The surface covered by this binder, on a peptidase from Dulem virus 264, ran from the target's N-terminal loop across a helical face of hydrophobic and charged residues to loops near its C-terminus.

Target sequence: MDFKQNITEHFKLSEFVTTTFDRDKLRLEFLAENDVLFRKGELDMIYRFGRLAGALEYIRKFCGAPIIILSCYRSSRVNKLVHGSKTSQHRTGSAVDFFCPSMRADDFFSLVKRALEFHNIEYDQLIFYSRRGFVHLGLFRYNIGTSIRRPSRRMIIYK

Starting minibinder, 93 residues: MKIEKKFLFFQVFEIKVDGQNATLDLILYKDILRVSIVKNNASIPSLVIKIPLSDVDGKPEHEGFDEDIDYKELKEEIKEKIKIFLSKLKKKR

In silico complex, binder last:
């Protein structure tokens, strides 16, 4: 898999399979965990990265500044290491942690909220980690073969 | 490593559908191009199409969608984005 490919104008596939610990091992774990699904033609994880990248493009355009992704997909190993919930949206590639290096974290979070409202973007959770200075955006888990509609929670959480 | 999925190509375009923001997701895996349209990151796609590369101008196979979307109204934009996507792949991917 070419992790250097751009999936949107400003975001590469590699940015959705990244961590601060052991990026190369995470990519191997991603391929190992998803190889069986990919062989069956079940590409939902790739579609979920697309939805996150699209949302981030709208946020980036609204904010007028670059966005850095800290985390998206987590393997079972990485999720345990960061003490993530067993049901973490990162486990299914449905959440992204990100920040804007060119502005204060609280100013950035205010712009993120406004961007999501302005573009009428559906989301499940939006979390501000004020002490660590980043934003978590969780979308509904995208499943291409389902007609089950999930309610829009649009929960905003301050941590 | 020969186990890598080097035939997986992926592109997302920002588009407009009925004046609203949407994304057009193009995923090529093996010889099947999957096209998905998601309005404002809705919880389900409005349109999903599967197109064999041997038949890019053929009749698409639908996999689930919003019946209110007229595929024919989006056909020109979808074809344009597919052309852009495929032209990037012809540069030796």
């Amino acid at each position: 898999m070419d992790f250097k490919q751009n999936i949107t104008e400003h975001f590469k596939l590699s940015e959705f399979v990244t961590t601060t610990f052991d990026r190369d091992k995470l990519r191997l774990e991603f391929l190992a965990e998803n190889d069986v699904l990919f062989r069956k033609g079940e590409l939902d994880m790739i579609y979920r990265f697309g939805r996150l990248a699209g949302a981030l493009e709208y946020i980036r355009k609204f904010c007028g500044a670059p966005i850095i992704i800290l985390s998206c997909y987590r393997s079972s190993r990485v999720n345990k290491l960061v003490h993530g919930s067993k049901t973490s949206q990162h486990r299914t590639g449905s959440a992204v942690d990100f920040f804007c290096p060119s502005m204060r974290a609280d100013d950035f979070f205010s712009l993120v909220k406004r961007a999501l409202e302005f573009h009428n973007i559906e989301y499940d959770q939006l979390i501000f980690y004020s002490r660590r200075g980043f934003v978590h955006l969780g979308l509904f888990r995208y499943n291409i073969g389902t007609s089950i509609r999930r309610p829009s929670r649009r929960m905003i959480i301050y941590k | 490593m020969k186990i890598e999925k080097k035939f997986l190509f992926f592109q997302v375009f920002e588009i407009k559908v009925d004046g609203q923001n949407a994304t057009l997701d193009l995923i090529l895996y093996k010889d099947i191009l999957r096209v998905s349209i998601v309005k404002n990151n809705a919880s389900i796609p409005s349109l999903v199409i599967k197109i064999p590369l041997s038949d890019v101008d053929g009749k698409p196979e639908h996999e689930g969608f919003d019946e209110d979307i007229d595929y024919k109204e989006l056909k020109e934009e979808i074809k344009e984005k597919i052309k852009i996507f495929l032209s990037k792949l012809k540069k030796k991917r």

In the starting model, the binder's first strand lay along target Q5, I7 and T8. Its second and third strands covered target F38, L43, I46, Y47 and Y58, and the loop after them reached target N120 to E122, Y142 and I148.

The structures were computed, and every verdict on binding is a prediction drawn from them, with nothing measured. Each candidate carried one mutation and was compared with the parent, meaning the best design up to that point.

## Candidate 1: N40A

The N40A variant was predicted to bind the target worse. In the loop after strand 3, binder N40 had rested against target N120 and shared a backbone hydrogen bond with target E122. The alanine variant could not be placed reliably. Since alanine can make the same backbone bond, the loss probably came from shortening the side chain.

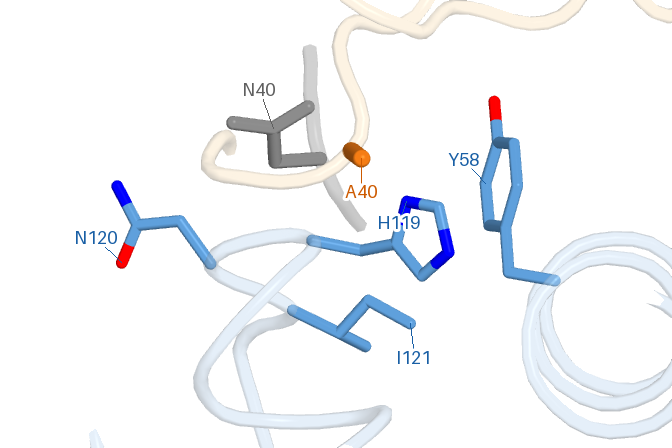
N40A beside target Y58, H119, N120 and I121, with the old side chain gray, the new one orange and target residues blue. The close-ups each come from a single predicted structure, whose polar contacts are dashed; a bond that most other predictions lack is treated as absent in the text.

## Candidate 2: F10W

F10W greatly destabilized the modelled complex. Binder F10, on strand 1, had sat against target I7, I46 and G50 while its backbone hydrogen-bonded to target Q5. No trustworthy arrangement emerged with tryptophan, whose double ring may have been too large for this space between the target's loop and helix.

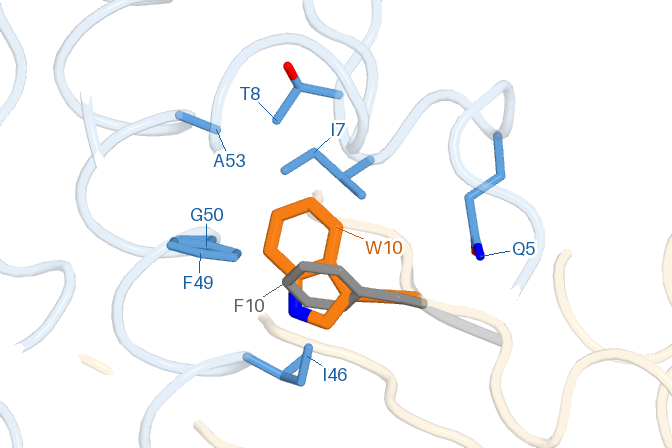
F10W laid onto the parent's pose, with target Q5, I7, I46, F49 and G50.

## Candidate 3: D25A

Weaker binding was computed for D25A. Binder D25, on strand 2, had only grazed target Y47, and the variant's position on the target was uncertain. That marginal contact does not explain the loss.

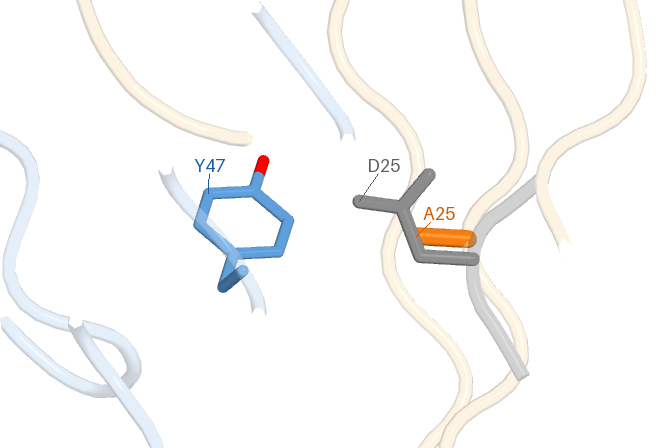
D25A next to target Y47.

## Candidate 4: Y29D

Y29D was flagged as possibly neutral for predicted affinity, and the parent stayed. On strand 2, binder Y29 had leaned on target F38 and L43 and hydrogen-bonded to the F38 backbone. Aspartate kept only the L43 contact, and hydrogen bonds from binder L8 to target Q5 and from binder R34 to target G41 also disappeared. This part of the interface apparently did not depend on the aromatic ring.

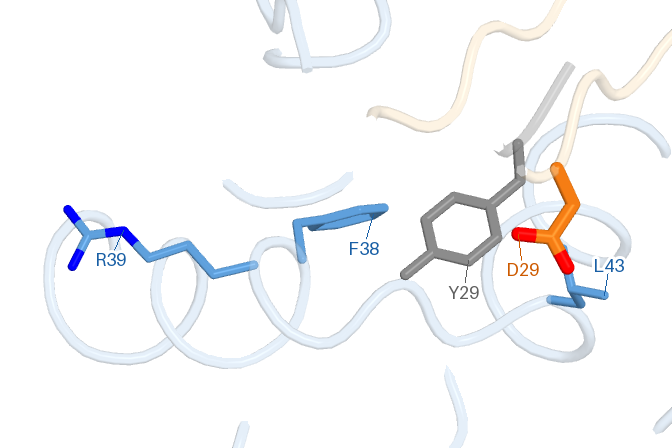
Y29D with target F38, R39 and L43.

## Candidate 5: V12F

Changing the binder by V12F impaired predicted binding. Binder V12, on strand 1, had paired its backbone with that of target I7 and nestled against target I7, T8 and G50. The phenylalanine variant had no dependable placement. A glycine lets a partner come very close to a helix, so there was probably little room for a ring.

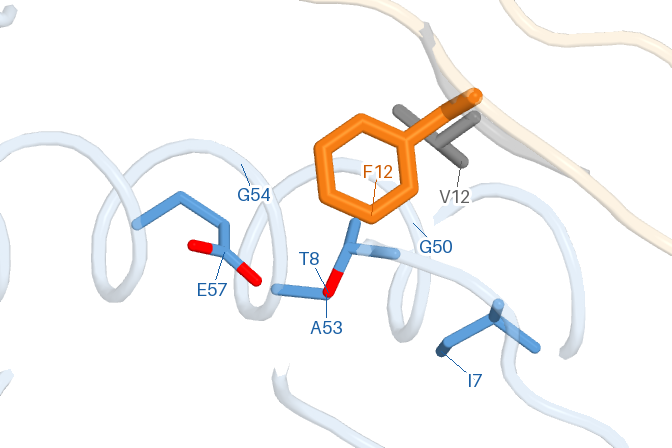
V12F laid onto the parent's pose, with target I7, T8, G50, A53, G54 and E57.

## Candidate 6: F10K

The F10K variant was predicted to bind far worse. It replaced the binder ring lying against target I7, I46 and G50 with a flexible, charged side chain, and the model settled on no convincing complex. The likely cost was burying a charge among nonpolar groups that could not replace the water around it.

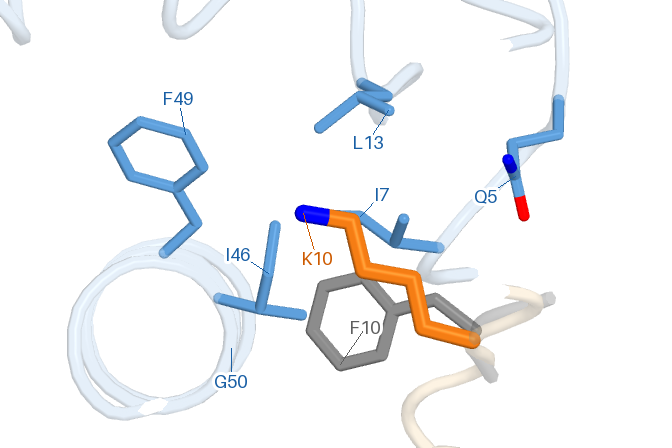
F10K laid onto the parent's pose, with target I7, L13, I46, F49 and G50.

## Candidate 7: V12S

V12S strongly destabilized the predicted complex. Valine had offered a branched nonpolar surface to target I7, T8 and G50, whereas the serine variant could not be located with any certainty. Serine is smaller, polar and less inclined to form a strand, so both the packing and the backbone pairing with target I7 may have suffered.

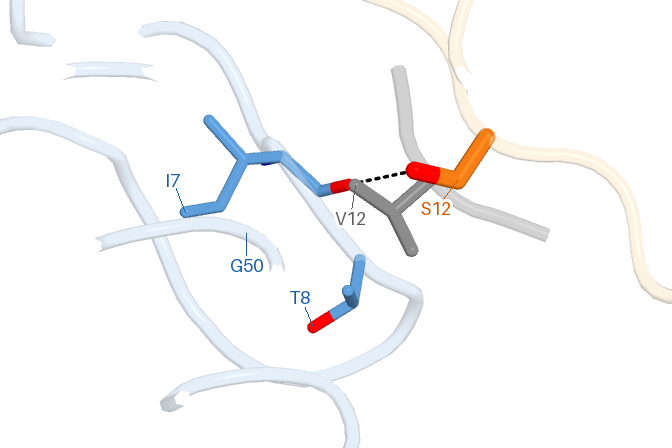
V12S against target I7, T8 and G50.

## Candidate 8: V38G

For V38G, the computation gave weaker binding. Binder V38, on strand 3, had made only glancing contact with target R51, and the variant's bound geometry was unclear. The contacts say little here, although glycine could have loosened the strand as well as removing nonpolar surface.

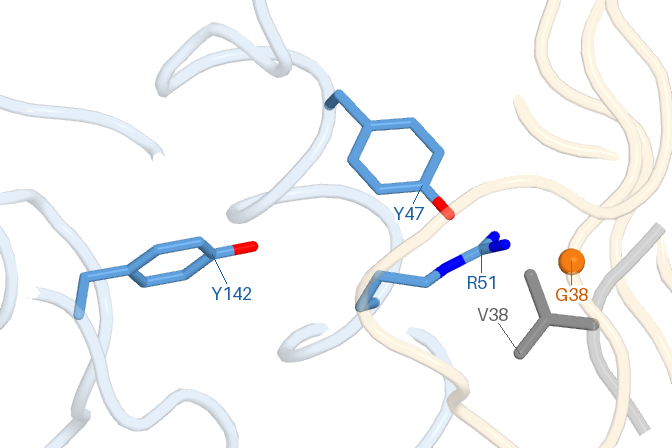
V38G near target Y47, R51 and Y142.

## Candidate 9: V12I

V12I registered as probably making no difference to predicted affinity and was not kept. Isoleucine only brushed target T8 and G50 and lacked valine's backbone bond to target I7. Binder Y29 and R34 lost contacts too, but binder K30 gained a salt bridge to target D35, and binder K30 and I32 met target F38. These changes may have offset each other. Together with the phenylalanine and serine results, this suggested that position 12 suited a compact, branched hydrophobe.

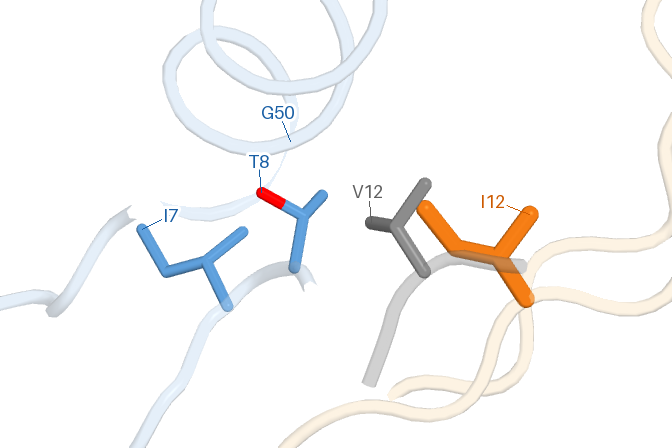
V12I with target I7, T8 and G50.

## Candidate 10: S36I

With S36I, a large enhancement of predicted binding followed, and this candidate became the parent. On strand 3, serine had contacted target Y47 alone, while isoleucine reached both Y47 and target I144. Binder R34 also gained contact with target L43, binder V38 with target Y47, and binder N41 a hydrogen bond to the target R51 backbone. Isoleucine favors strands, and it plausibly filled a nonpolar gap between the target's helix and loop that a small hydroxyl had left open.

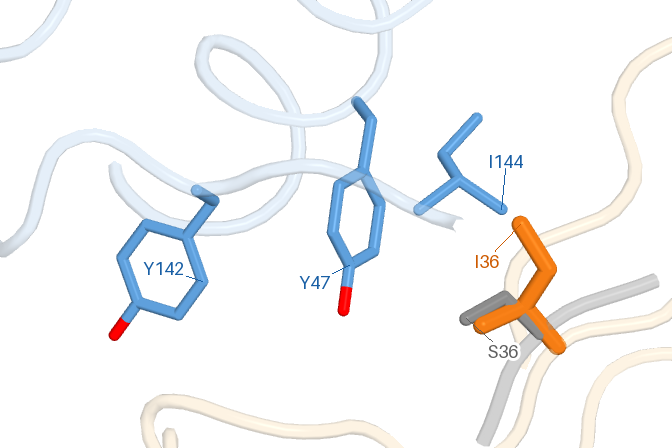
S36I with target Y47, Y142 and I144.

## Candidate 11: P45E

The P45E variant, built on the S36I parent, was expected to bind far worse. Binder P45 had lightly touched target Y47, I144 and T146 from the loop after strand 3. With glutamate the binder sat differently, and the new side chain merely skimmed target S147. Proline may have mattered by holding the loop's shape, though a charge near this nonpolar patch could also have hurt.

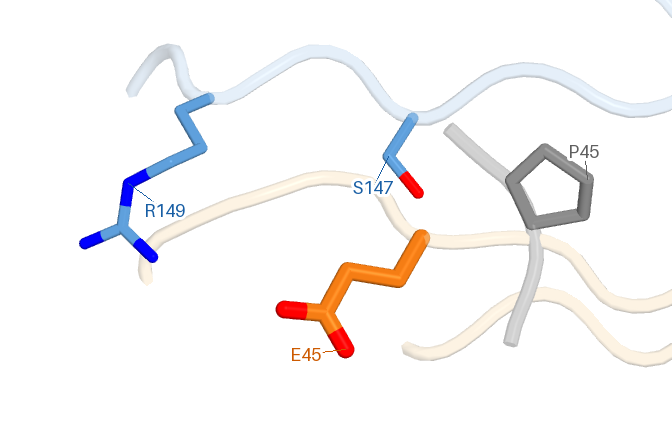
P45E with target S147 and R149, the parent binder laid onto the new pose.

## Candidate 12: F10I

F10I stabilized the modelled complex and was carried forward with S36I as the new parent. Isoleucine preserved the backbone bond to target Q5 and the contacts with target I7 and I46, giving up G50. Binder V12 gained contact with target I7 and binder I27 with target Y47, while binder N41 lost its packing against target R51 and its bond to that residue's backbone. A smaller hydrophobe may have let the sheet seat better, which would fit the poor predictions for bulky tryptophan and charged lysine.

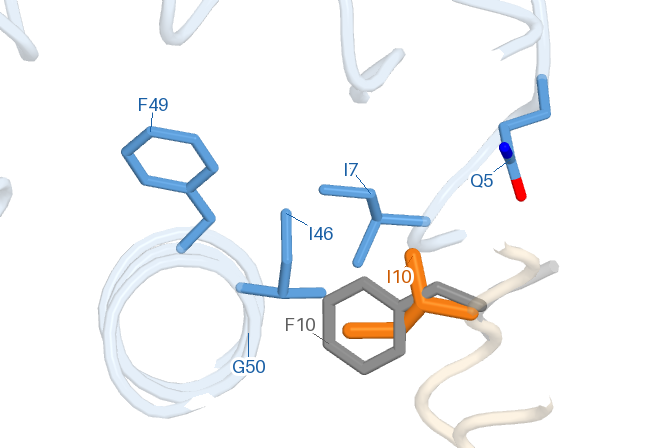
F10I among target Q5, I7, I46, F49 and G50.

## Candidate 13: N40M

Computed binding was essentially unaltered by N40M, so the parent was retained. Methionine kept the backbone bond to target E122 and traded contact with target N120 for A55, Y58 and I121. Neighboring binder N41 moved its contacts from target R51 and I121 to N120, and binder D25 lost a salt bridge to target R51. Given the alanine result, position 40 seemed to need some reach, whether polar or nonpolar.

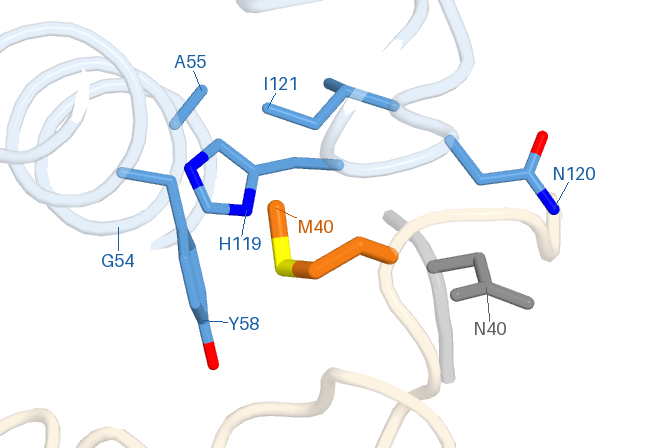
N40M with target A55, Y58, N120 and I121.

## Candidate 14: V38Q

V38Q was flagged for a large loss of predicted affinity. In this parent, binder V38 had been tucked against target Y47 and R51, whereas the glutamine variant yielded no credible complex. A longer, polar side chain probably fitted poorly against the tyrosine ring and the arginine's nonpolar stem. Since glycine had also fared badly, a compact, strand-forming hydrophobe seemed to suit this position.

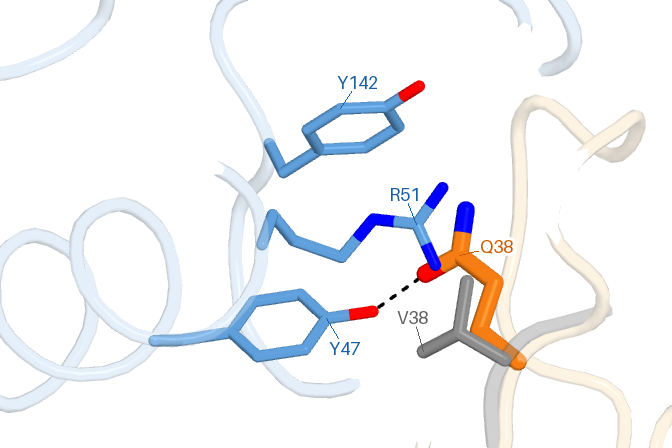
V38Q with target Y47, R51 and Y142.

## Candidate 15: T23L

Changing the binder by T23L had no net effect on predicted binding, and the mutation was not adopted. On strand 2, binder T23 had hydrogen-bonded to target R51, while leucine lay against target G54 and Y58. Binder N21 lost its bond to the target H119 backbone, binder A22 its bond to target Y58, and binder I27 its contact with target Y47. The added nonpolar contact, along with a new bond from binder N41 to the target R51 backbone, apparently did no more than cover the losses.

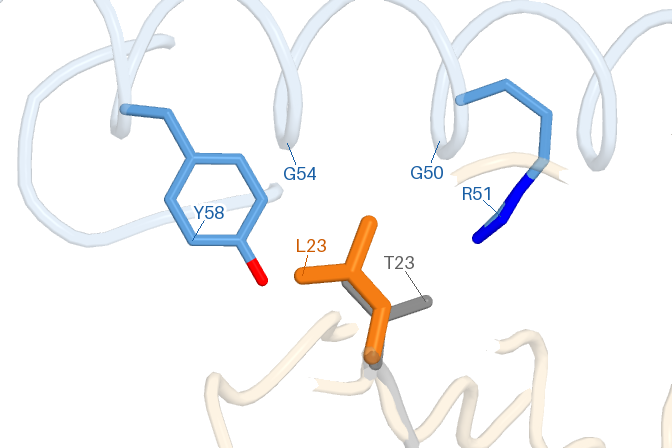
T23L beside target G50, R51, G54 and Y58.

## Candidate 16: N21D

The N21D variant was predicted to bind about as well as the parent, which stayed. Binder N21, on strand 2, had rested on target Y58 and hydrogen-bonded to both the side chain and the backbone of target H119. Aspartate gave up the backbone bond, kept the rest and pressed against H119. Binder N40 and N41 gained bonds to the backbones of target N120 and R51, respectively, while N41 lost one to target Y142. Being similar in shape, aspartate could presumably do much of asparagine's job.

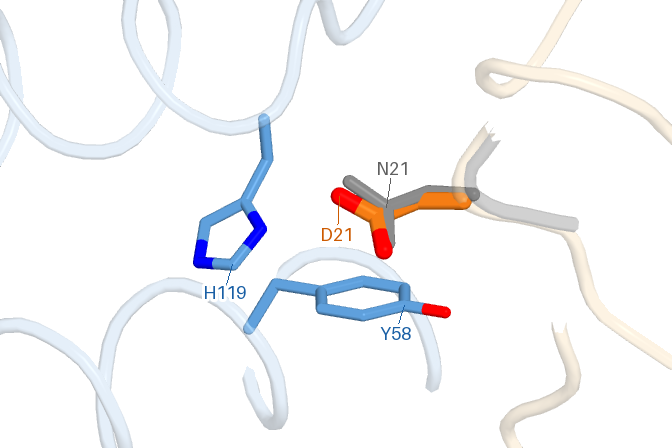
N21D with target Y58 and H119.

## Candidate 17: L8H

L8H severely destabilized the modelled complex. In the loop before strand 1, binder L8 had lain against target I46, with its backbone bonded to target Q5. Histidine lost both interactions and met target M1 instead. Binder Y29 also came away from target F38, and binder K30 and R34 lost bonds to the backbones of target R39 and G41. The polar ring was probably a poor substitute for leucine on the nonpolar patch around target I46.

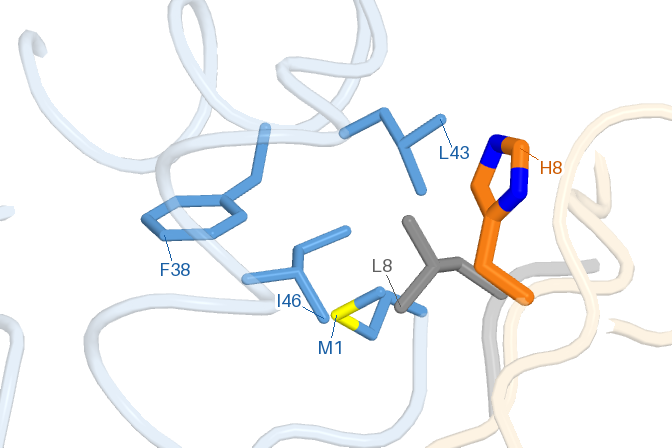
L8H with target M1, F38, L43 and I46.

## Candidate 18: N41D

For N41D, much weaker binding was computed. From the loop after strand 3, binder N41 had hydrogen-bonded to target R51 and Y142 and contacted target I121. Aspartate only grazed target E122, and the binder shifted, so that its I10 replaced V12 as the backbone partner of target I7 and lost the bond to target Q5. Aspartate lacks the amide's hydrogen-bond donor, and its charge may have been repelled by target E122.

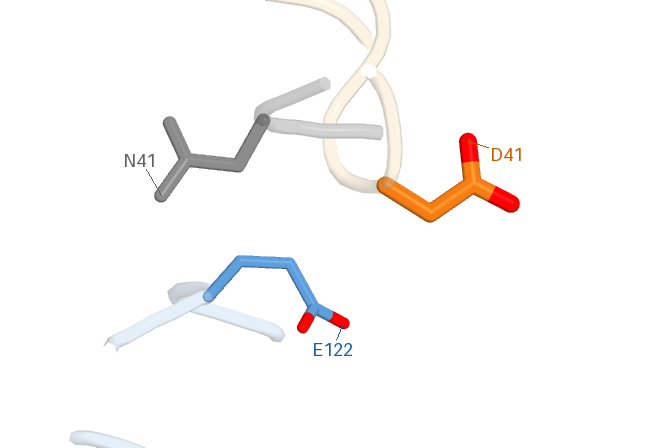
N41D near target E122, the parent binder laid onto the new pose.

## The final design

The best design carried S36I and F10I. It was predicted to bind far better than the starting minibinder, and its interface was modelled with confidence.

Final sequence: MKIEKKFLFIQVFEIKVDGQNATLDLILYKDILRVIIVKNNASIPSLVIKIPLSDVDGKPEHEGFDEDIDYKELKEEIKEKIKIFLSKLKKKR

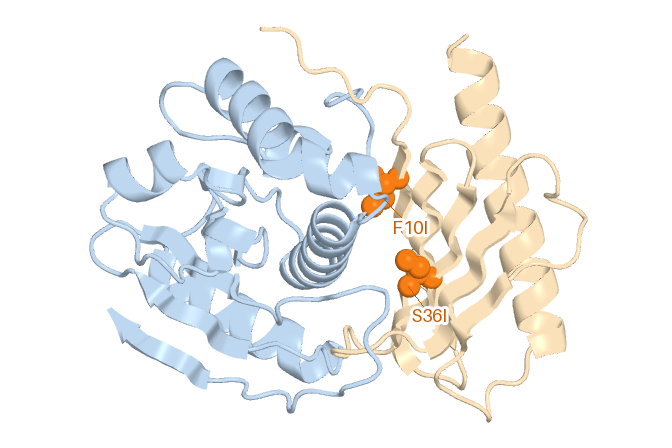
The whole final complex, with the target pale blue, the binder pale orange and the side chains from F10I and S36I as orange spheres.

Against this target, the predictions favored a sheet presenting branched, nonpolar side chains to the patch around target I7, I46, Y47 and G50. Binder L8, I10 and V12 covered one side while their backbones bonded to the target's N-terminal loop. On the other, binder I36 bridged target Y47 and I144, with binder V38 alongside.

Around that core, the predictions favored keeping binder D25 near target R51, a neutral amide at position 41, a side chain longer than alanine at 40 and proline at 45. Binder positions 21, 23 and 29 each tolerated the one substitution tried. The changes to avoid, by the same predictions, were oversized rings at 10 and 12, polar or charged groups at 8, 10, 12 and 38, glycine at 38, and negative charge at 41 and 45.